Tuning a nanobody against a histidine phosphatase family protein

The target was a histidine phosphatase family protein from Bacillota, possibly a single domain of it. The site was a mostly helical surface, bordered by loops, where aromatic and aliphatic side chains lay among charged ones. None of the binders described here was made or assayed, so every structure and every effect on binding is a prediction.

Target sequence: MNIYLTRHSQTEWNLVRRIQGFLDSPLTEKGIEDAKKLRDRLKDVDIDVAYTSTQGRAVKTAEIVMEGKRGKLIESEELRELGVGTWQGMYYEDIIKNHPEQFELYTTKPHVYKPDNGGETYPEFEKRVRGFIDYIKKQPYENILIVTHGLTYMMLLNLFEEKPLKNLTDRKVPLGTALAKIKYEDGKFEILYEGDDKHLF

Starting nanobody: QVQLQESGGGLVQAGGSLRLSCAASGSDYIPFRNGWYRQAPGKLRELVAAIYADGSTKYADSVKGRFTISRDNAKNTVYLQMNSLKAEDTAVYYCNARLFYNGRLDDYWGQGTQVTVSS

Here is the predicted structure of the unmutated complex.
Amino acid sequence: MNIYLTRHSQTEWNLVRRIQGFLDSPLTEKGIEDAKKLRDRLKDVDIDVAYTSTQGRAVKTAEIVMEGKRGKLIESEELRELGVGTWQGMYYEDIIKNHPEQFELYTTKPHVYKPDNGGETYPEFEKRVRGFIDYIKKQPYENILIVTHGLTYMMLLNLFEEKPLKNLTDRKVPLGTALAKIKYEDGKFEILYEGDDKHLF
Amino acid sequence: QVQLQESGGGLVQAGGSLRLSCAASGSDYIPFRNGWYRQAPGKLRELVAAIYADGSTKYADSVKGRFTISRDNAKNTVYLQMNSLKAEDTAVYYCNARLFYNGRLDDYWGQGTQVTVSS
Repeated sequence: MNIYLTRHSQTEWNLVRRIQGFLDSPLTEKGIEDAKKLRDRLKDVDIDVAYTSTQGRAVKTAEIVMEGKRGKLIESEELRELGVGTWQGMYYEDIIKNHPEQFELYTTKPHVYKPDNGGETYPEFEKRVRGFIDYIKKQPYENILIVTHGLTYMMLLNLFEEKPLKNLTDRKVPLGTALAKIKYEDGKFEILYEGDDKHLF
Repeated sequence: QVQLQESGGGLVQAGGSLRLSCAASGSDYIPFRNGWYRQAPGKLRELVAAIYADGSTKYADSVKGRFTISRDNAKNTVYLQMNSLKAEDTAVYYCNARLFYNGRLDDYWGQGTQVTVSS
């Protein structure tokens, strides 16, 4: 099984530095263009199925990438971005000003972070992403696409490497449409490449 | 990339004053915390002063009442006003910025500026 993993393309809230979590905003014009560039990069790959989160930004990115392909789209709640409760819709500047200690833990210490915003803990997030991995391991597909979010992309790769939660934030947040390729064979995941954004330049 | 540039160091007599400046390059970051650290020969680098995004400040006990940290957000510049300088203030002074940049909260450091206080 070959796994093509990406983050949704640029949204309106990315541009103005608003945190989205379980909320959503539209793709920008650049976001649509970048999704088309990833579509063109993957034109010769026969994608059997695309898995997306339930957020519209991921669904729309996947719809663009899958244009002209026979594979179907399947939405999964397990692929949603980390829920951040009352922070959802806030500007990062305001979160940093008003919640500096929580924001530092959220960004640097996922294994310690205890949200007071009604959002998810990282262990809860890990559990649902692991549930998604356990599901796809049982599927008969040769080539799959996964379109998800910044932290979810990082979590998938961390779990494929069998690394502990404390290592999650050692990885960089990918650019929208940056591509990872993972091979699953004989019960083992192998990351062939990650964060590959050559189609954007 | 984010780069920090210190200026304003030099030689000064005890009881004198200096003002250090730290200019940050780049525009895609959100400041979390700015600080000044110092390192004397044979000693560990120590915090001198910090200023947070909400404008609150912290000072080392050895400099309270003598040093003042401030920030000019329009110039992306952080200052350390050093008054009533003592020989023990002699050190290399480093500016530090903890910034939210490219989805990460990371520390950035200047190259350092020498402050020498003569008795």

Residues are numbered sequentially along each chain, not by an antibody scheme. In the binder's CDR1, I30 lay against target R17, Y92, E93 and I96, while F32 covered target I96, P100 and E104. In CDR2, A53 met target K97. In CDR3, F100 nestled among target Y92, I96 and F103, R98 formed a salt bridge with target E104, and L105 rested on target E104 and T108. Binder R104 hydrogen-bonded to the backbone of target R171 and touched K172. Each candidate was made from the baseline, the best design so far, and compared with it.

The first candidate carried G103->L in CDR3, and computed binding went up. The glycine had only grazed target V173, whereas leucine fitted against V173 and the helical residues G150 and L151, probably covering nonpolar surface that glycine could not reach. Binder N102 also gained contact with target V173 and a hydrogen bond to R7, and binder D28 gained a backbone hydrogen bond to target R17, although binder R104 left target K172. This candidate became the baseline.

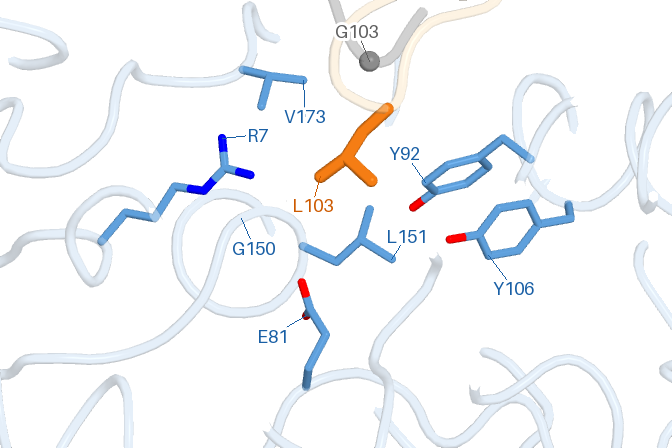
G103->L is shown with the old residue in gray, the new one in orange and target residues, including G150, L151 and V173, in blue. These views use one predicted model apiece and draw its polar contacts as dashes; only those that persist from model to model count as bonds in the text.

Combining F100->P and L105->F in CDR3 made predicted binding much weaker. In the baseline, binder F100 contacted target Y92, I96, F103 and T107, and binder L105 lay on target E104 and T108. The candidate could not be placed reliably, so its contacts were unknown. Proline removed an aromatic ring and constrained the backbone, a plausible cost, but the bulkier residue at 105 may also have mattered.

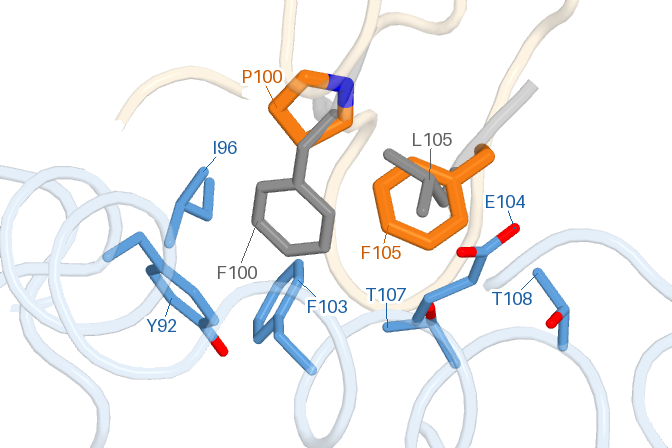
F100->P and L105->F are shown with target Y92, I96, F103, E104, T107 and T108.

With F100->M and L103->Y, computed binding went down sharply. Methionine still reached target Y92, I96 and F103 but missed T107. Tyrosine kept target V173 while trading G150 and L151 for Y92. Elsewhere, binder I30 lost target Y92, and binder N102 lost its bond to target R7. Binder D28 exchanged its backbone bond to target R17 for a salt bridge, and binder R104 regained target K172. Those gains apparently could not offset the disturbed packing, and the baseline stood.

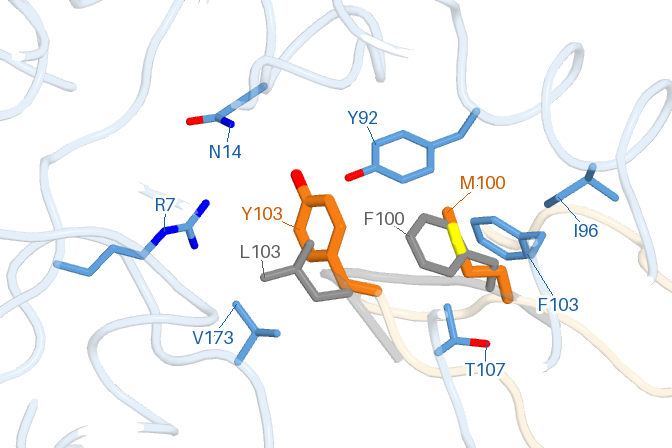
F100->M and L103->Y are shown with target residues including Y92, I96, F103, T107 and V173.

Next came F32->Y in CDR1 and D54->G in CDR2, and predicted binding was stronger. Tyrosine gave up target F103 but stayed against I96, P100 and E104, adding hydrogen bonds to E104 and the backbone of P100. A ring with a hydroxyl seemed well suited to this partly polar patch. Binder position 54 only brushed target K97 before and after, though its contribution could not be separated. Both mutations were carried forward.

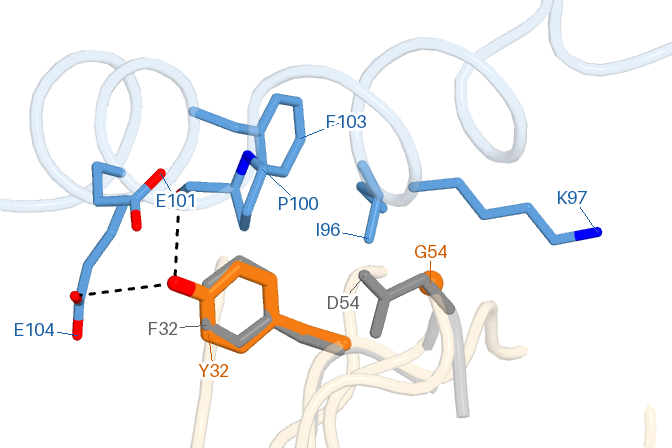
F32->Y and D54->G are shown with target residues including I96, K97, P100 and E104.

The CDR3 pair L103->H and R104->Y gave weaker predicted binding. Histidine kept target L151 but moved from G150 and V173 to Y106 and T107. Binder R104, which in this baseline touched target V173 and hydrogen-bonded to the backbone of T169, gave way to a tyrosine resting on target K172. Binder N102 switched its hydrogen bond from target R7 to the V173 backbone. Either the more polar residue at 103 or the lost arginine could have been responsible, and neither mutation was kept.

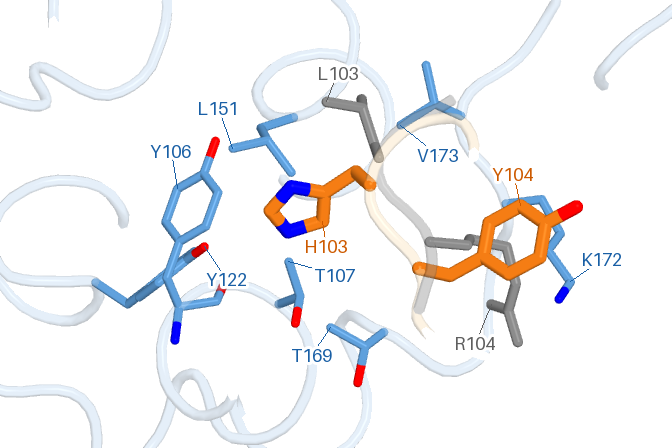
L103->H and R104->Y are shown with target residues including Y106, T107, L151, T169 and K172.

When Y32->G was paired with L103->S, computed binding went far down. No dependable bound arrangement emerged. Glycine had no ring to lay over target I96, P100 and E104, and serine was a small, polar substitute for the leucine against target G150, L151 and V173. The candidate probably lost packing in two separate areas and was set aside.

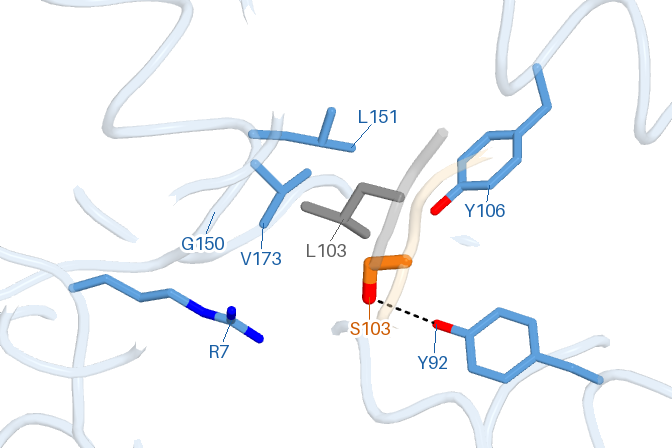
L103->S is shown with target R7, Y92, Y106, G150, L151 and V173.

On its own, Y101->R in CDR3 weakened predicted binding. Neither residue made a consistent contact with the target, and the only loss was the backbone hydrogen bond from binder D28 to target R17. Direct contacts did not explain the result, although an effect on loop shape was possible. The baseline kept its tyrosine.

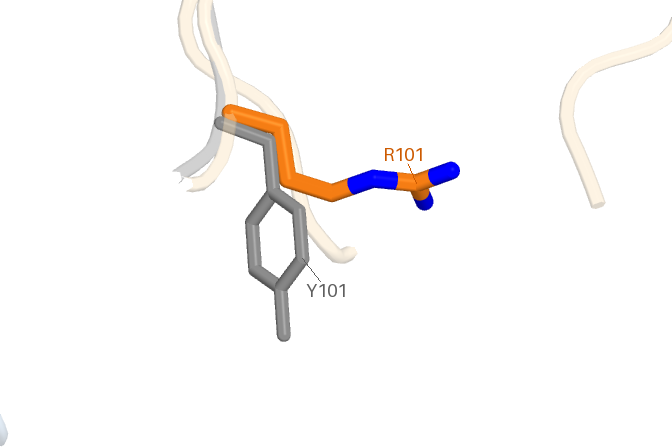
Y101->R is shown with no target residue close enough to be drawn.

Predicted binding was far weaker with F100->N and N102->K, and the model could not settle on a complex. Asparagine was probably a poor replacement for the ring among target Y92, I96, F103 and T107. Lysine brought a positive charge to a position that had hydrogen-bonded to target R7, itself positive. Either mutation might have been enough, and both were dropped.

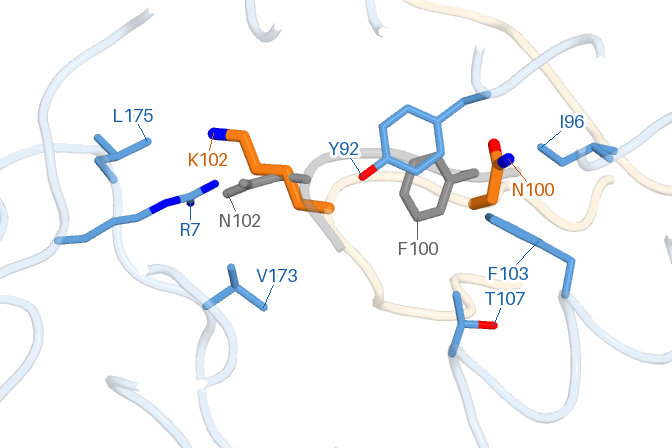
F100->N and N102->K are laid onto the earlier design's pose, with target residues including R7, Y92, F103 and V173.

A candidate with I30->V in CDR1 and N102->L in CDR3 sent computed binding steeply down. Its position on the target was too uncertain to read contacts from. Valine shortened a side chain that had spanned target R17, Y92, E93 and I96, and leucine's side chain could not hydrogen-bond to target R7. Both were plausible costs, and the baseline was unchanged.

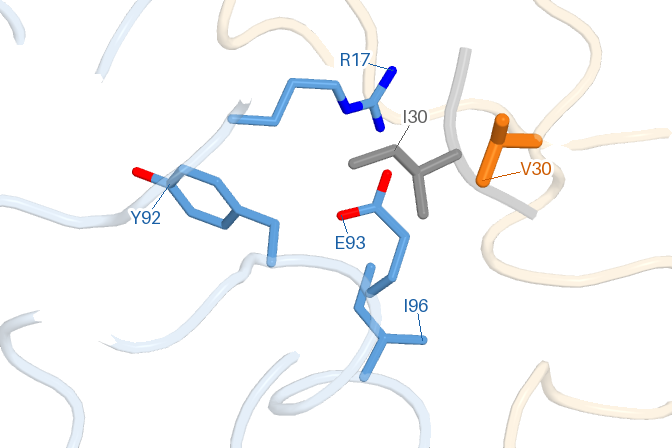
I30->V is shown with target R17, Y92, E93 and I96.

In CDR1, D28->F and Y29->F made predicted binding much weaker. Position 28 lost its backbone hydrogen bond to target R17, and both phenylalanines merely skimmed that residue, as binder Y29 had. Binder I30 lost target Y92, while binder L105 gained target T107. The rings found little to cover and may have shifted the loop, so they offered no evident return for the polar groups removed. Neither was kept.

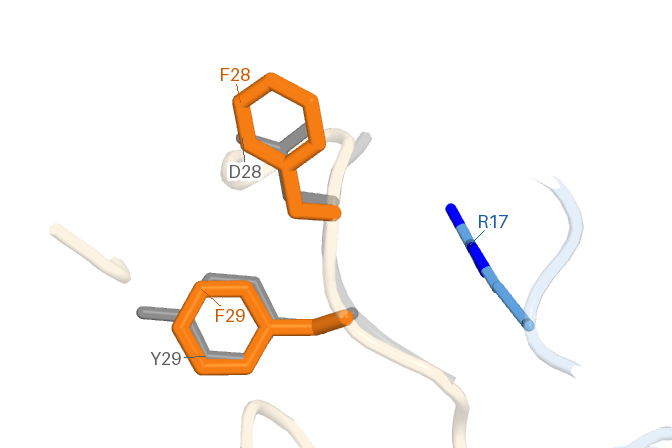
D28->F and Y29->F are shown with target R17.

Computed binding went down a long way with Y29->K and L105->F, and no trustworthy placement was found. Binder Y29 had made only glancing contact with target R17, which a lysine might repel. Phenylalanine may have been too bulky for leucine's place against target E104 and T108. Both candidates containing L105->F were discarded, but that mutation was never isolated.

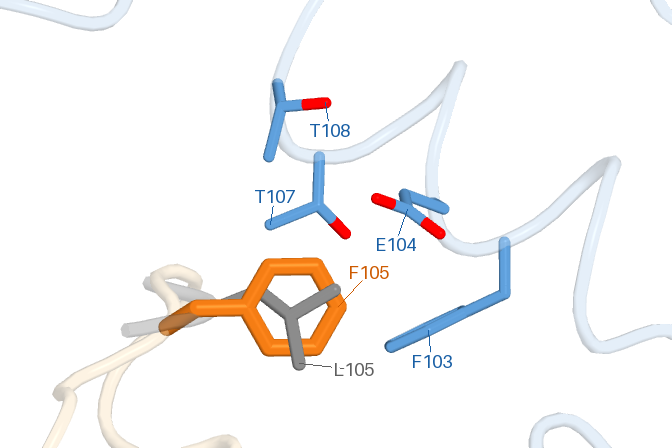
L105->F is shown with target F103, E104, T107 and T108.

With P31->V in CDR1 and Y52->W in CDR2, computed binding went up. Valine, like proline, scarcely reached target I96, and tryptophan brushed target P100 where tyrosine had made no lasting contact. The backbone hydrogen bond to target R17 passed from binder D28 to Y29, and binder Y32 lost its hydrogen bond to target E104. These contacts did not readily explain the gain, which may have come from how the loops settled. Both mutations entered the baseline.

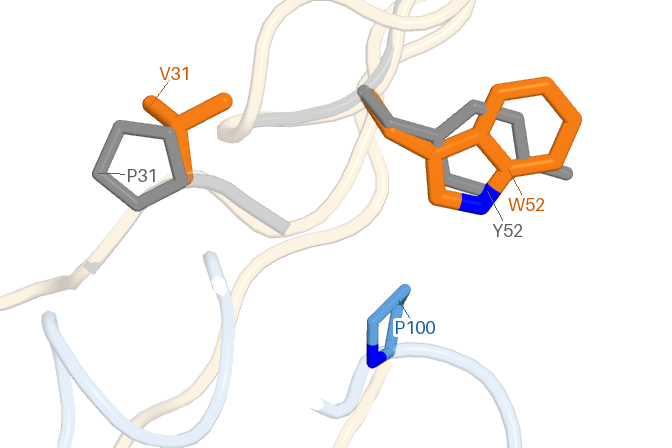
P31->V and Y52->W are shown with target P100.

Introducing Y32->T and R104->N left predicted binding much weaker. Threonine reached only target I96, losing E104 and both the packing and the hydrogen bond at P100. Asparagine lay against target K172 and V173, bonding to the backbone of V173 instead of T169. Binder N102 gained bonds to the target backbone at V173 and P174, and binder L105 gained target T107, but binder L103 lost target L151. The extra hydrogen bonds apparently did not repay the lost packing, and the baseline held.

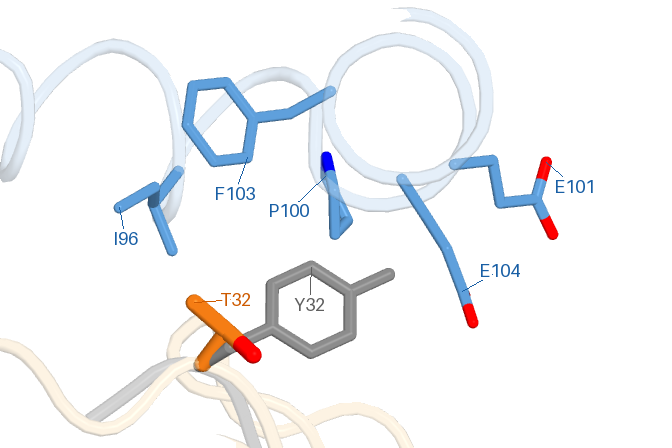
Y32->T is shown with target I96, P100, E101, F103 and E104.

Together, A53->P in CDR2 and R98->L in CDR3 drove computed binding far down. Proline sat against target I96, where alanine had only grazed I96 and K97, and binder Y32 recovered its hydrogen bond to target E104. Leucine, however, made no stable contact in place of the salt bridge to E104. Losing that charge pair was the likelier cause, though the proline could have contributed. Both mutations were rejected.

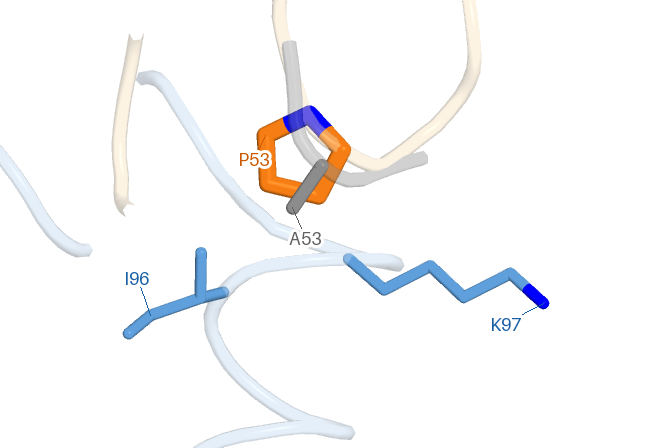
A53->P is shown with target I96 and K97.

The single mutation D28->L in CDR1 left predicted binding about the same. The backbone hydrogen bond to target R17 moved from binder Y29 back to position 28. Such a bond needs no particular side chain, which may explain why leucine was tolerated. The baseline was retained.

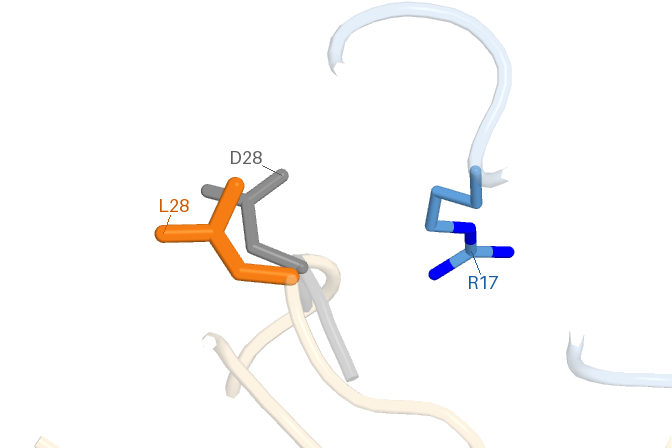
D28->L is shown with target R17.

The best design overall carried G103->L, F32->Y, D54->G, P31->V and Y52->W. Its predicted binding was far stronger than that of the starting nanobody, and its interface was modelled with confidence.

Final nanobody: QVQLQESGGGLVQAGGSLRLSCAASGSDYIVYRNGWYRQAPGKLRELVAAIWAGGSTKYADSVKGRFTISRDNAKNTVYLQMNSLKAEDTAVYYCNARLFYNLRLDDYWGQGTQVTVSS

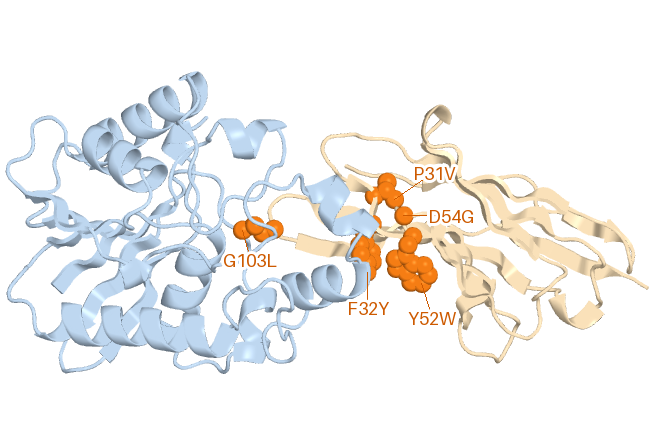
The whole final complex is shown with the target in pale blue, the binder in pale orange and the side chains that differ from the start as orange spheres.

Against this target, the predictions favored an interface carried by CDR1 and CDR3. Its nonpolar core was binder I30 and the aromatic F100 around target Y92 and I96, with leucine at binder 103 against target G150, L151 and V173, and leucine at binder 105 beside target E104 and T108. Tyrosine suited binder 32, offering both a ring and a hydrogen bond to target P100. The favored polar partners were binder R98 for target E104, binder N102 for target R7, binder R104 for the target backbone at T169, and the CDR1 backbone for target R17.

The predictions argued against shrinking binder 30 or 32, removing the ring at 100, giving up the charge at 98, or putting lysine or leucine at 102. They also disfavored polar or aromatic replacements at 103, phenylalanine at 105 and replacing Y29. Most of these warnings came from paired mutations, so they remain inferences about each position. The clearest single-mutation lessons for predicted binding were to choose leucine over glycine at 103 and to keep tyrosine rather than arginine at 101, even though it made no consistent contact with the target.